Interviewer: What surface does this nanobody cover?

Designer: A mostly helical face of small ribosomal subunit protein bS20 from Chloroflexota, where hydrophobic side chains lie among charged ones. Every structure and binding effect here is computed rather than measured.

Interviewer: The target sequence is: MPNRKQGNKAARTAERKRLRNRLVRRSVKTLVTKAKSAVDAREESAYQKTKLAISSVDKAVSKGVIHRNKGARLKSLLMRNLGKGQGATG

The starting nanobody is: QVQLQESGGGLVQPGGSLRLSCAASGDMSRVLFAGWYRQAPGHQRELVAVKAGGRSPMYTESVKGRFTISRDNARKMVYLQMNSLKPEDTAVYYCNALYYWRSGGSITVHEYWGQGTQVTVSS

Structure prediction before any mutation:
């Protein structure tokens, strides 16, 4: 048998990284959605959920899972939702 | 880098009033939300009141109708007016603010806490 174990170890490492990155992206999306829903429903936990969502976006950007421009846009959306009185000009 | 400094705590009789003040060293226009938490001995820190943007303030149930949070961005102040105080309100009260900054296409968010001010309500 040729040296497929050496190539297979590198391929398995890359596959684990892709799976982790996909799970991180899904987790970020879930936390952002939960934070938005909590703010819209005026839940007491809304502010803590917003902090968690922002933190998850920052971690995903740091890990290179989400581009920094997308991270900034997600945080801007979270911040805008939290302070939406700014958009209600008379 | 932002500092929050509470004042106005003290000893008061049941039914009395206190006004807590929180002086922020940073620009209040960069605050997503600001609020007050409290911690009594043997208890976890709990939310008391929070104010974000143009949204109505939110209060924990036990203080609704008695406490009022307000902000003065020009003076860099956050206030908590506490009326009809009860022994159960005895705690260390902490000012809290979530700040944000934009730099190089990124947004940085950071939470700051004051050192706390003691409020004691005793007969």
């Amino acid at each position: 048998m040729p040296n497929r174990k050496q190539g297979n170890k590198a391929a398995r490492t890359a596959e684990r990284k892709r799976l982790r990155n996909r799970l991180v992206r899904r987790s970020v999306k879930t936390l952002v959605t939960k934070a938005k829903s909590a703010v819209d429903a005026r839940e007491e936990s809304a502010y803590q959920k917003t902090k968690l969502a922002i933190s998850s976006v920052d971690k995903a950007v740091s890990k290179g899972v989400i581009h920094r421009n997308k991270g900034a846009r997600l945080k801007s959306l979270l911040m805008r939702n939290l302070g939406k009185g700014q958009g209600a000009t008379g | 880098q932002v500092q929050l400094q509470e004042s106005g705590g003290g000893l008061v009789q049941p039914g009395g009033s206190l006004r807590l003040s929180c002086a922020a060293s940073g620009d209040m226009s960069r605050v997503l939300f600001a609020g007050w938490y409290r911690q009594a001995p043997g208890h976890q820190r709990e939310l008391v009141a929070v104010k974000a943007g143009g949204r109505s303030p939110m209060y924990t149930e036990s203080v609704k109708g008695r406490f009022t949070i307000s902000r003065d961005n020009a003076r860099k102040m956050v206030y908590l007016q506490m009326n009809s105080l009860k022994p159960e309100d005895t705690a260390v009260y902490y000012c809290n603010a979530l700040y944000y900054w934009r730099s190089g296409g990124s947004i940085t968010v950071h939470e700051y806490w004051g050192q706390g001010t003691q409020v004691t309500v005793s007969s």

Numbering is sequential along each chain, not by an antibody scheme, and all mutations are in the binder. Where does isoleucine 107 to proline stand against the start?

Designer: Behind it in predicted binding. In CDR3, Ile107 rests against target Ala72, Ser76 and Met79, and its backbone hydrogen bonds to Lys75. The candidate has no reliable pose. Proline restricts the backbone and lacks an amide hydrogen, which may disturb that arrangement.

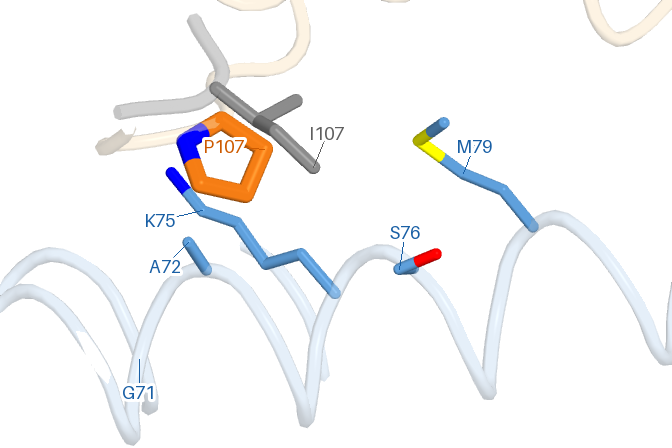
Isoleucine 107 to proline, overlaid on the earlier pose, with the old side chain gray, the new orange, and target residues including Lys75 and Met79 blue. Throughout, dashed lines are the polar contacts of just the one model drawn; the text goes by what most predictions agree on, which may be fewer bonds.

Interviewer: Arginine 102 to tyrosine: good idea or bad?

Designer: Bad; predicted binding drops. This CDR3 arginine only grazes target Ser76 and Met79, and the candidate cannot be placed confidently, so the contacts leave the loss unexplained.

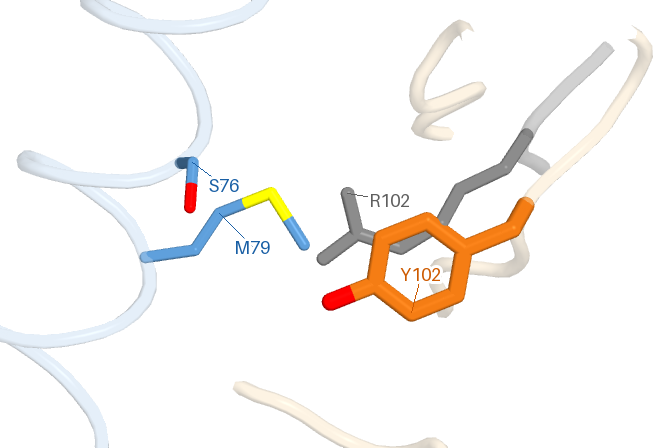
Arginine 102 to tyrosine, with target Ser76 and Met79.

Interviewer: Keep or cut valine 50 to methionine, arginine 55 to asparagine and serine 106 to methionine?

Designer: Cut; modelled binding worsens sharply. In CDR2, Val50 touches target Tyr47, while Arg55 hydrogen bonds to the target backbone at Asn81 and Leu82. Ser106 in CDR3 makes little contact. Disrupting CDR2 is a plausible cause, but the new pose is uncertain and no mutation is isolated.

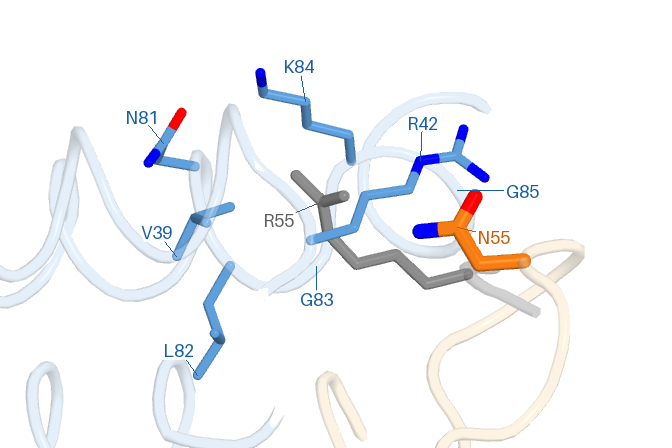
Arginine 55 to asparagine, with target Arg42, Asn81 and Leu82.

Interviewer: Would glycine 54 to alanine be worth keeping?

Designer: Not especially; predicted binding barely changes. Gly54 in CDR2 skims target Gly83 and Gly85. Alanine finds no lasting contact, and binder Arg55 loses its bond to target Asn81. Glycine stays.

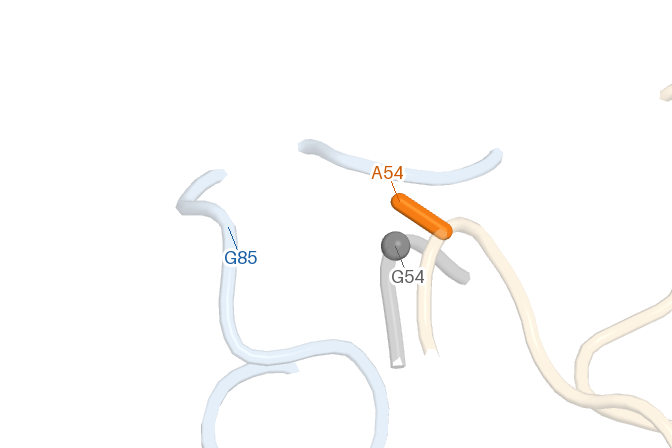
Glycine 54 to alanine, with target Gly85.

Interviewer: Where does leucine 32 to valine stand?

Designer: Far ahead in predicted binding, making it the best design so far. Both side chains meet target Met79 from CDR1, so the contacts don't explain the gain. The shorter, beta-branched valine may seat the loop better.

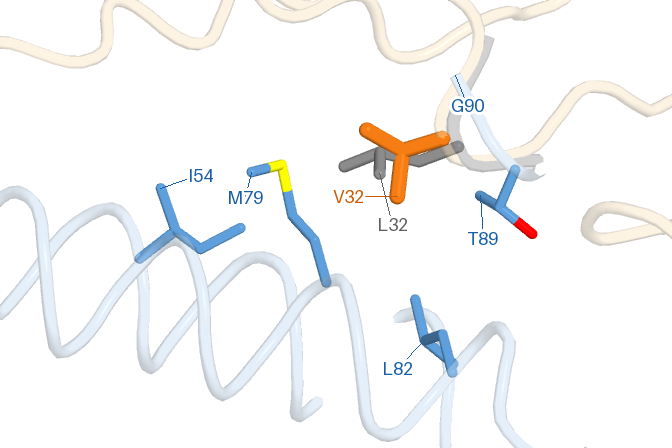
Leucine 32 to valine, with target Ile54, Met79 and Leu82.

Interviewer: Is valine 32 to leucine, with alanine 34 to methionine, a good idea?

Designer: No, computed affinity falls. Leucine still meets target Met79, and neither residue at CDR1 position 34 engages the target steadily. Undoing the valine probably contributes, and Val32 stays.

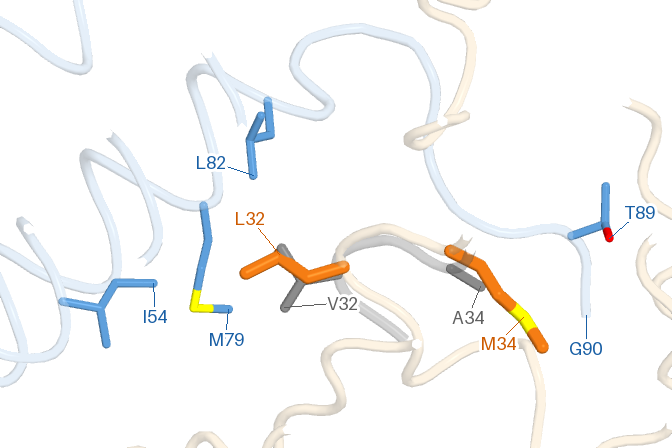
Valine 32 to leucine and alanine 34 to methionine, with target Met79 and Leu82.

Interviewer: Your call on isoleucine 107 to alanine?

Designer: Cut; predicted binding is much weaker. Alanine keeps the backbone bond to target Lys75 and touches Ala72, but no longer reaches Ser76 or Met79. Elsewhere, binder Phe33, Ala52 and Met58 lose contacts, though Arg55 gains a salt bridge to target Asp40. Isoleucine's hydrophobic bulk seems to steady the wider interface.

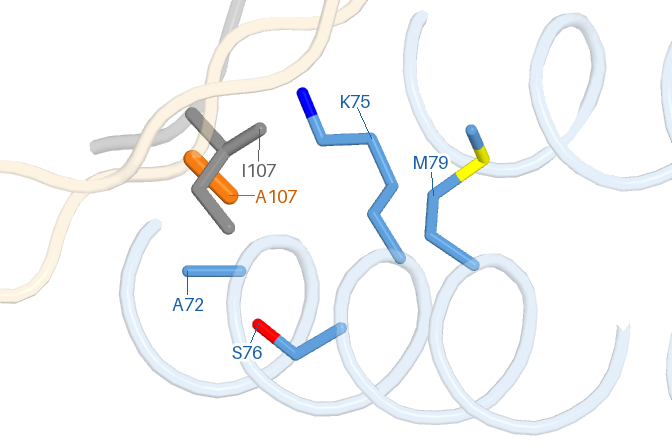
Isoleucine 107 to alanine, with target Ala72, Lys75, Ser76 and Met79.

Interviewer: Would alanine 52 to glutamine be worth adopting?

Designer: No, modelled binding declines steeply. Ala52 in CDR2 sits against target Tyr47, and no dependable pose emerges with glutamine. There may be no room for a long polar side chain.

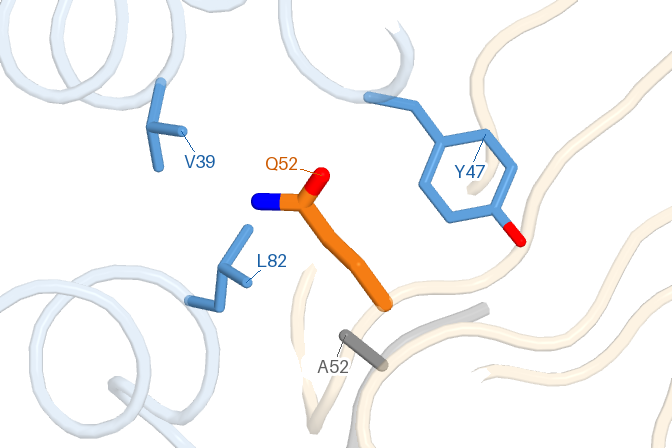
Alanine 52 to glutamine, with target Val39, Tyr47 and Leu82.

Interviewer: How does combining glycine 54 to serine, glycine 105 to lysine and serine 106 to phenylalanine compare with the best design so far?

Designer: Level with it, by prediction. Ser54 adds hydrogen bonds to the target backbone at Lys84 and Gly85. In CDR3, Phe106 trades a hydrogen bond with target Arg68 for packing, and position 105 remains peripheral. Gains and losses may cancel; nothing carries forward.

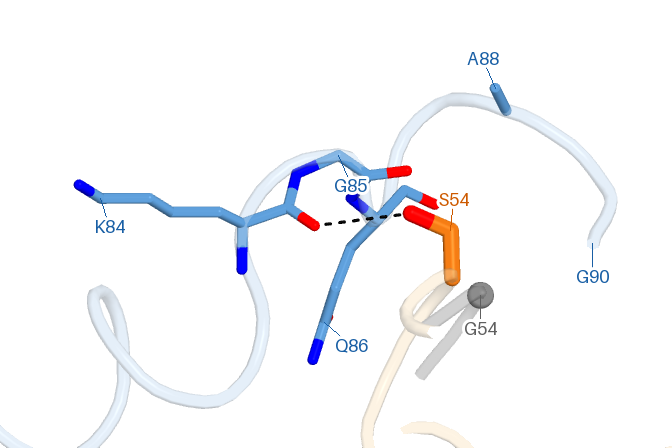
Glycine 54 to serine, with target Lys84, Gly85 and Gln86.

Interviewer: Valine 109 to leucine: good idea or bad?

Designer: Bad; expected binding drops a long way. Val109 in CDR3 lies against target Ile54, and the candidate has no trustworthy pose. Leucine is also hydrophobic, so its length or branching is the likelier problem.

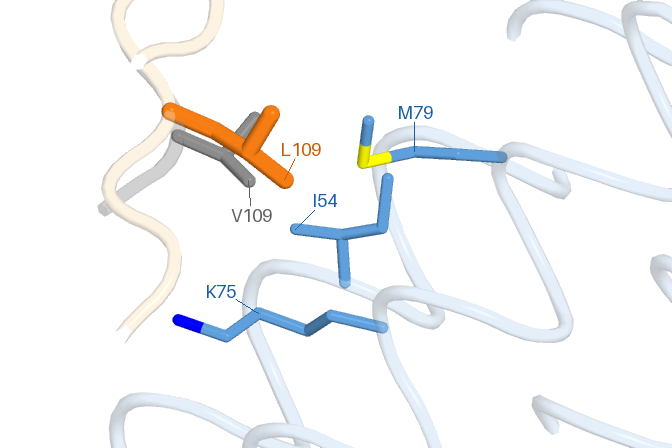
Valine 109 to leucine, with target Ile54, Lys75 and Met79.

Interviewer: Keep or cut phenylalanine 33 to tyrosine with isoleucine 107 to asparagine?

Designer: Cut; predicted binding worsens greatly. In CDR1, Tyr33 retains target Tyr47 but loses Lys51 and Leu82. Asn107 gains a hydrogen bond to target Ala72 while giving up Ser76 and Met79. That echoes alanine at 107, though either mutation could be responsible.

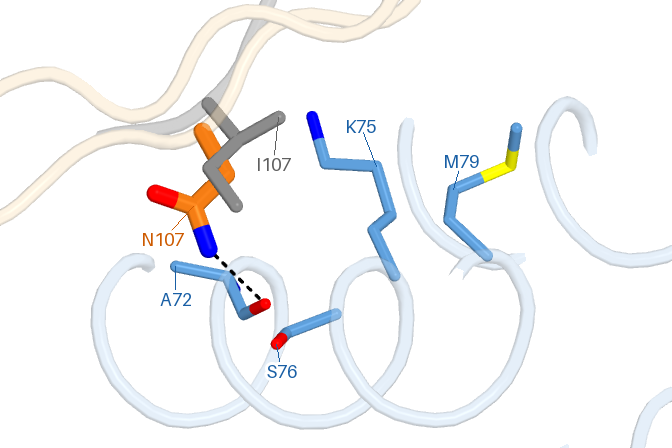
Isoleucine 107 to asparagine, with target Ala72, Lys75, Ser76 and Met79.

Interviewer: Would serine 29 to asparagine, arginine 55 to proline and tyrosine 100 to asparagine be worth keeping?

Designer: No, computed binding declines heavily. Ser29 in CDR1 has no stable contact, but Arg55 bonds to the target backbone and Tyr100 in CDR3 leans on target Met79. Losing either could matter; without a reliable pose or separate candidates, the cause stays open.

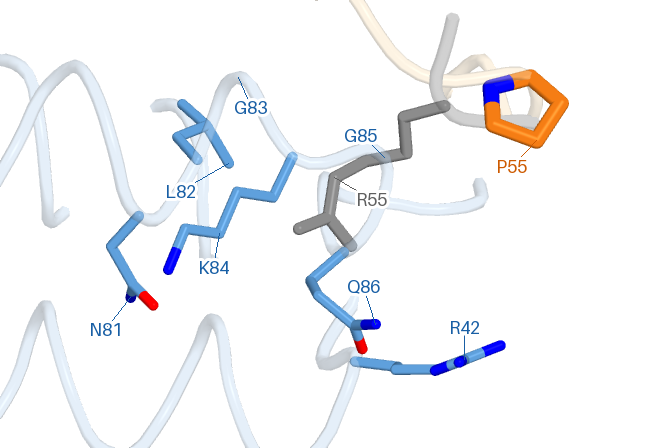
Arginine 55 to proline, with target Arg42, Asn81 and Leu82.

Interviewer: Where does the candidate with glycine 54 to serine, serine 103 to arginine and threonine 108 to isoleucine stand?

Designer: Ahead in predicted binding, so all three carry forward. Where glycine brushes target Gln86, Ser54 hydrogen bonds to the target backbone at Gly83 and Gly85. CDR3 positions 103 and 108 have no steady contact before or after. Serine can't take sole credit, since it also appears in a combination that comes out level.

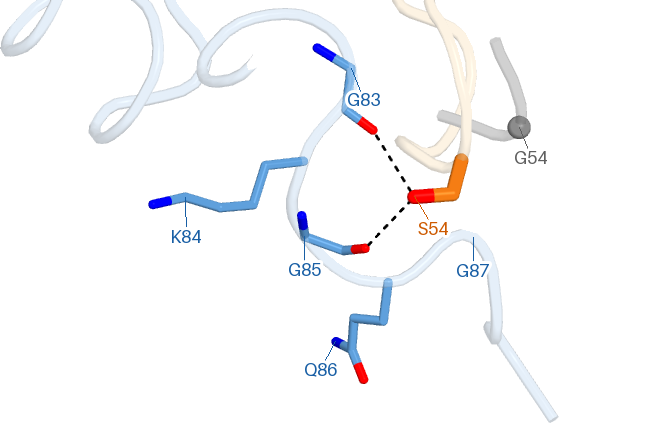
Glycine 54 to serine, with target Gly83, Gly85 and Gln86.

Interviewer: Phenylalanine 33 to alanine with valine 109 to threonine: good idea or bad?

Designer: Good; predicted affinity rises, and both join the best design so far. Ala33 keeps only target Tyr47, while Thr109, shaped like valine, still meets target Ile54. Framework Tyr37 now engages target Tyr47 and Lys51, and binder Ser56 bonds to target Arg42, although binder Leu47, Ala52 and Ser54 lose contacts. Removing the ring may let the surfaces settle differently, but neither mutation is tested alone.

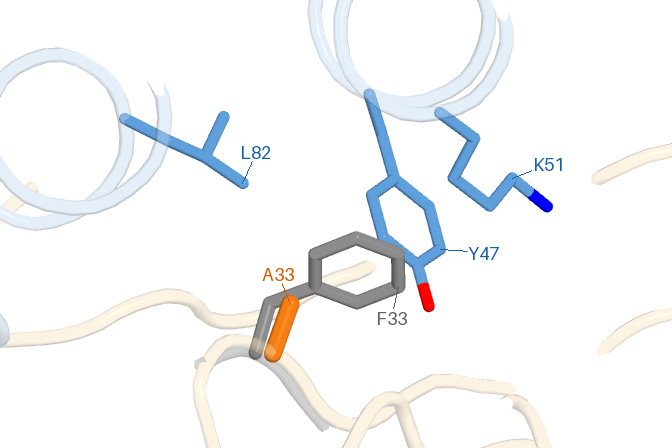
Phenylalanine 33 to alanine, with target Tyr47, Lys51 and Leu82.

Interviewer: Your call on serine 56 to asparagine?

Designer: Indifferent; modelled binding is flat, so serine stays. This CDR2 position keeps its backbone hydrogen bond to target Arg42 and loses the side-chain one, which apparently adds little.

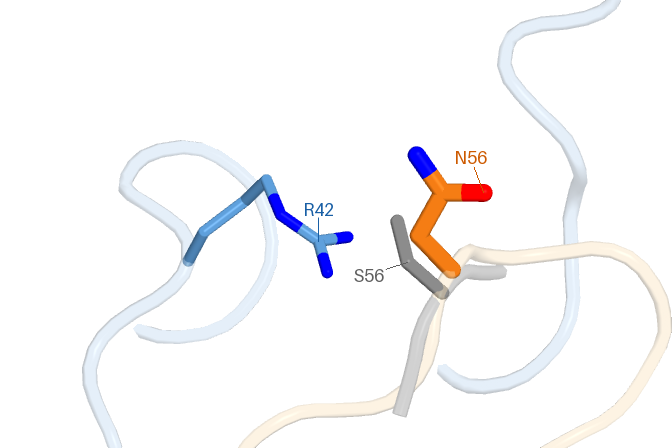
Serine 56 to asparagine, with target Arg42.

Interviewer: Would serine 56 to asparagine with histidine 110 to lysine be worth adopting?

Designer: Not especially; predicted binding hardly moves, and neither is kept. Asn56 now only brushes target Arg42, without serine's hydrogen bonds. CDR3 position 110 makes no lasting contact either way.

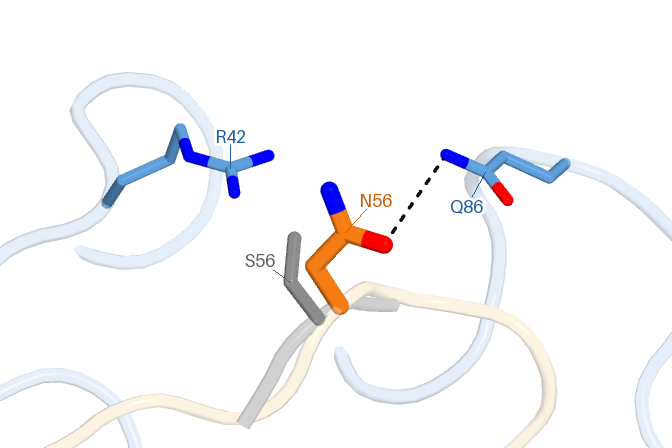
Serine 56 to asparagine, with target Arg42 and Gln86.

Interviewer: Which design is best overall?

Designer: The one carrying Val32, Ala33, Ser54, Arg103, Ile108 and Thr109. It is predicted to bind far better than the start, with a confidently modelled interface.

Its sequence is: QVQLQESGGGLVQPGGSLRLSCAASGDMSRVVAAGWYRQAPGHQRELVAVKAGSRSPMYTESVKGRFTISRDNARKMVYLQMNSLKPEDTAVYYCNALYYWRRGGSIITHEYWGQGTQVTVSS

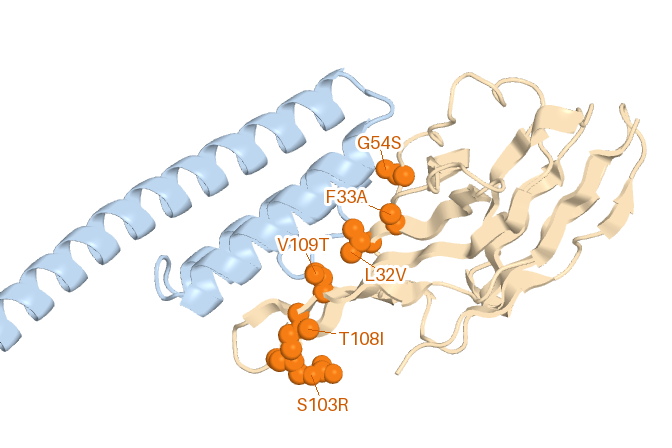
The final complex, with the target pale blue, the binder pale orange, and side chains that differ from the start as orange spheres.

Interviewer: What does this target want from a binder?

Designer: The predictions favor hydrophobic cover for target Met79, from binder Val32, Tyr100 and Ile107, and a compact, beta-branched residue at 109 against target Ile54. Around target Tyr47, they favor the binder's small Ala33, at least when paired with Thr109, alongside Tyr37, Val50 and Leu98. Polar contacts complete the modelled interface: binder Ser54 and Arg55 hold the target backbone from Asn81 to Gly83, and binder Glu111 forms a salt bridge with target Lys51.

They disfavor proline or alanine at binder position 107, leucine at 32 or 109, glutamine at 52 and tyrosine at 102. Replacing binder Arg55 also looks risky, though that evidence comes only from combined mutations.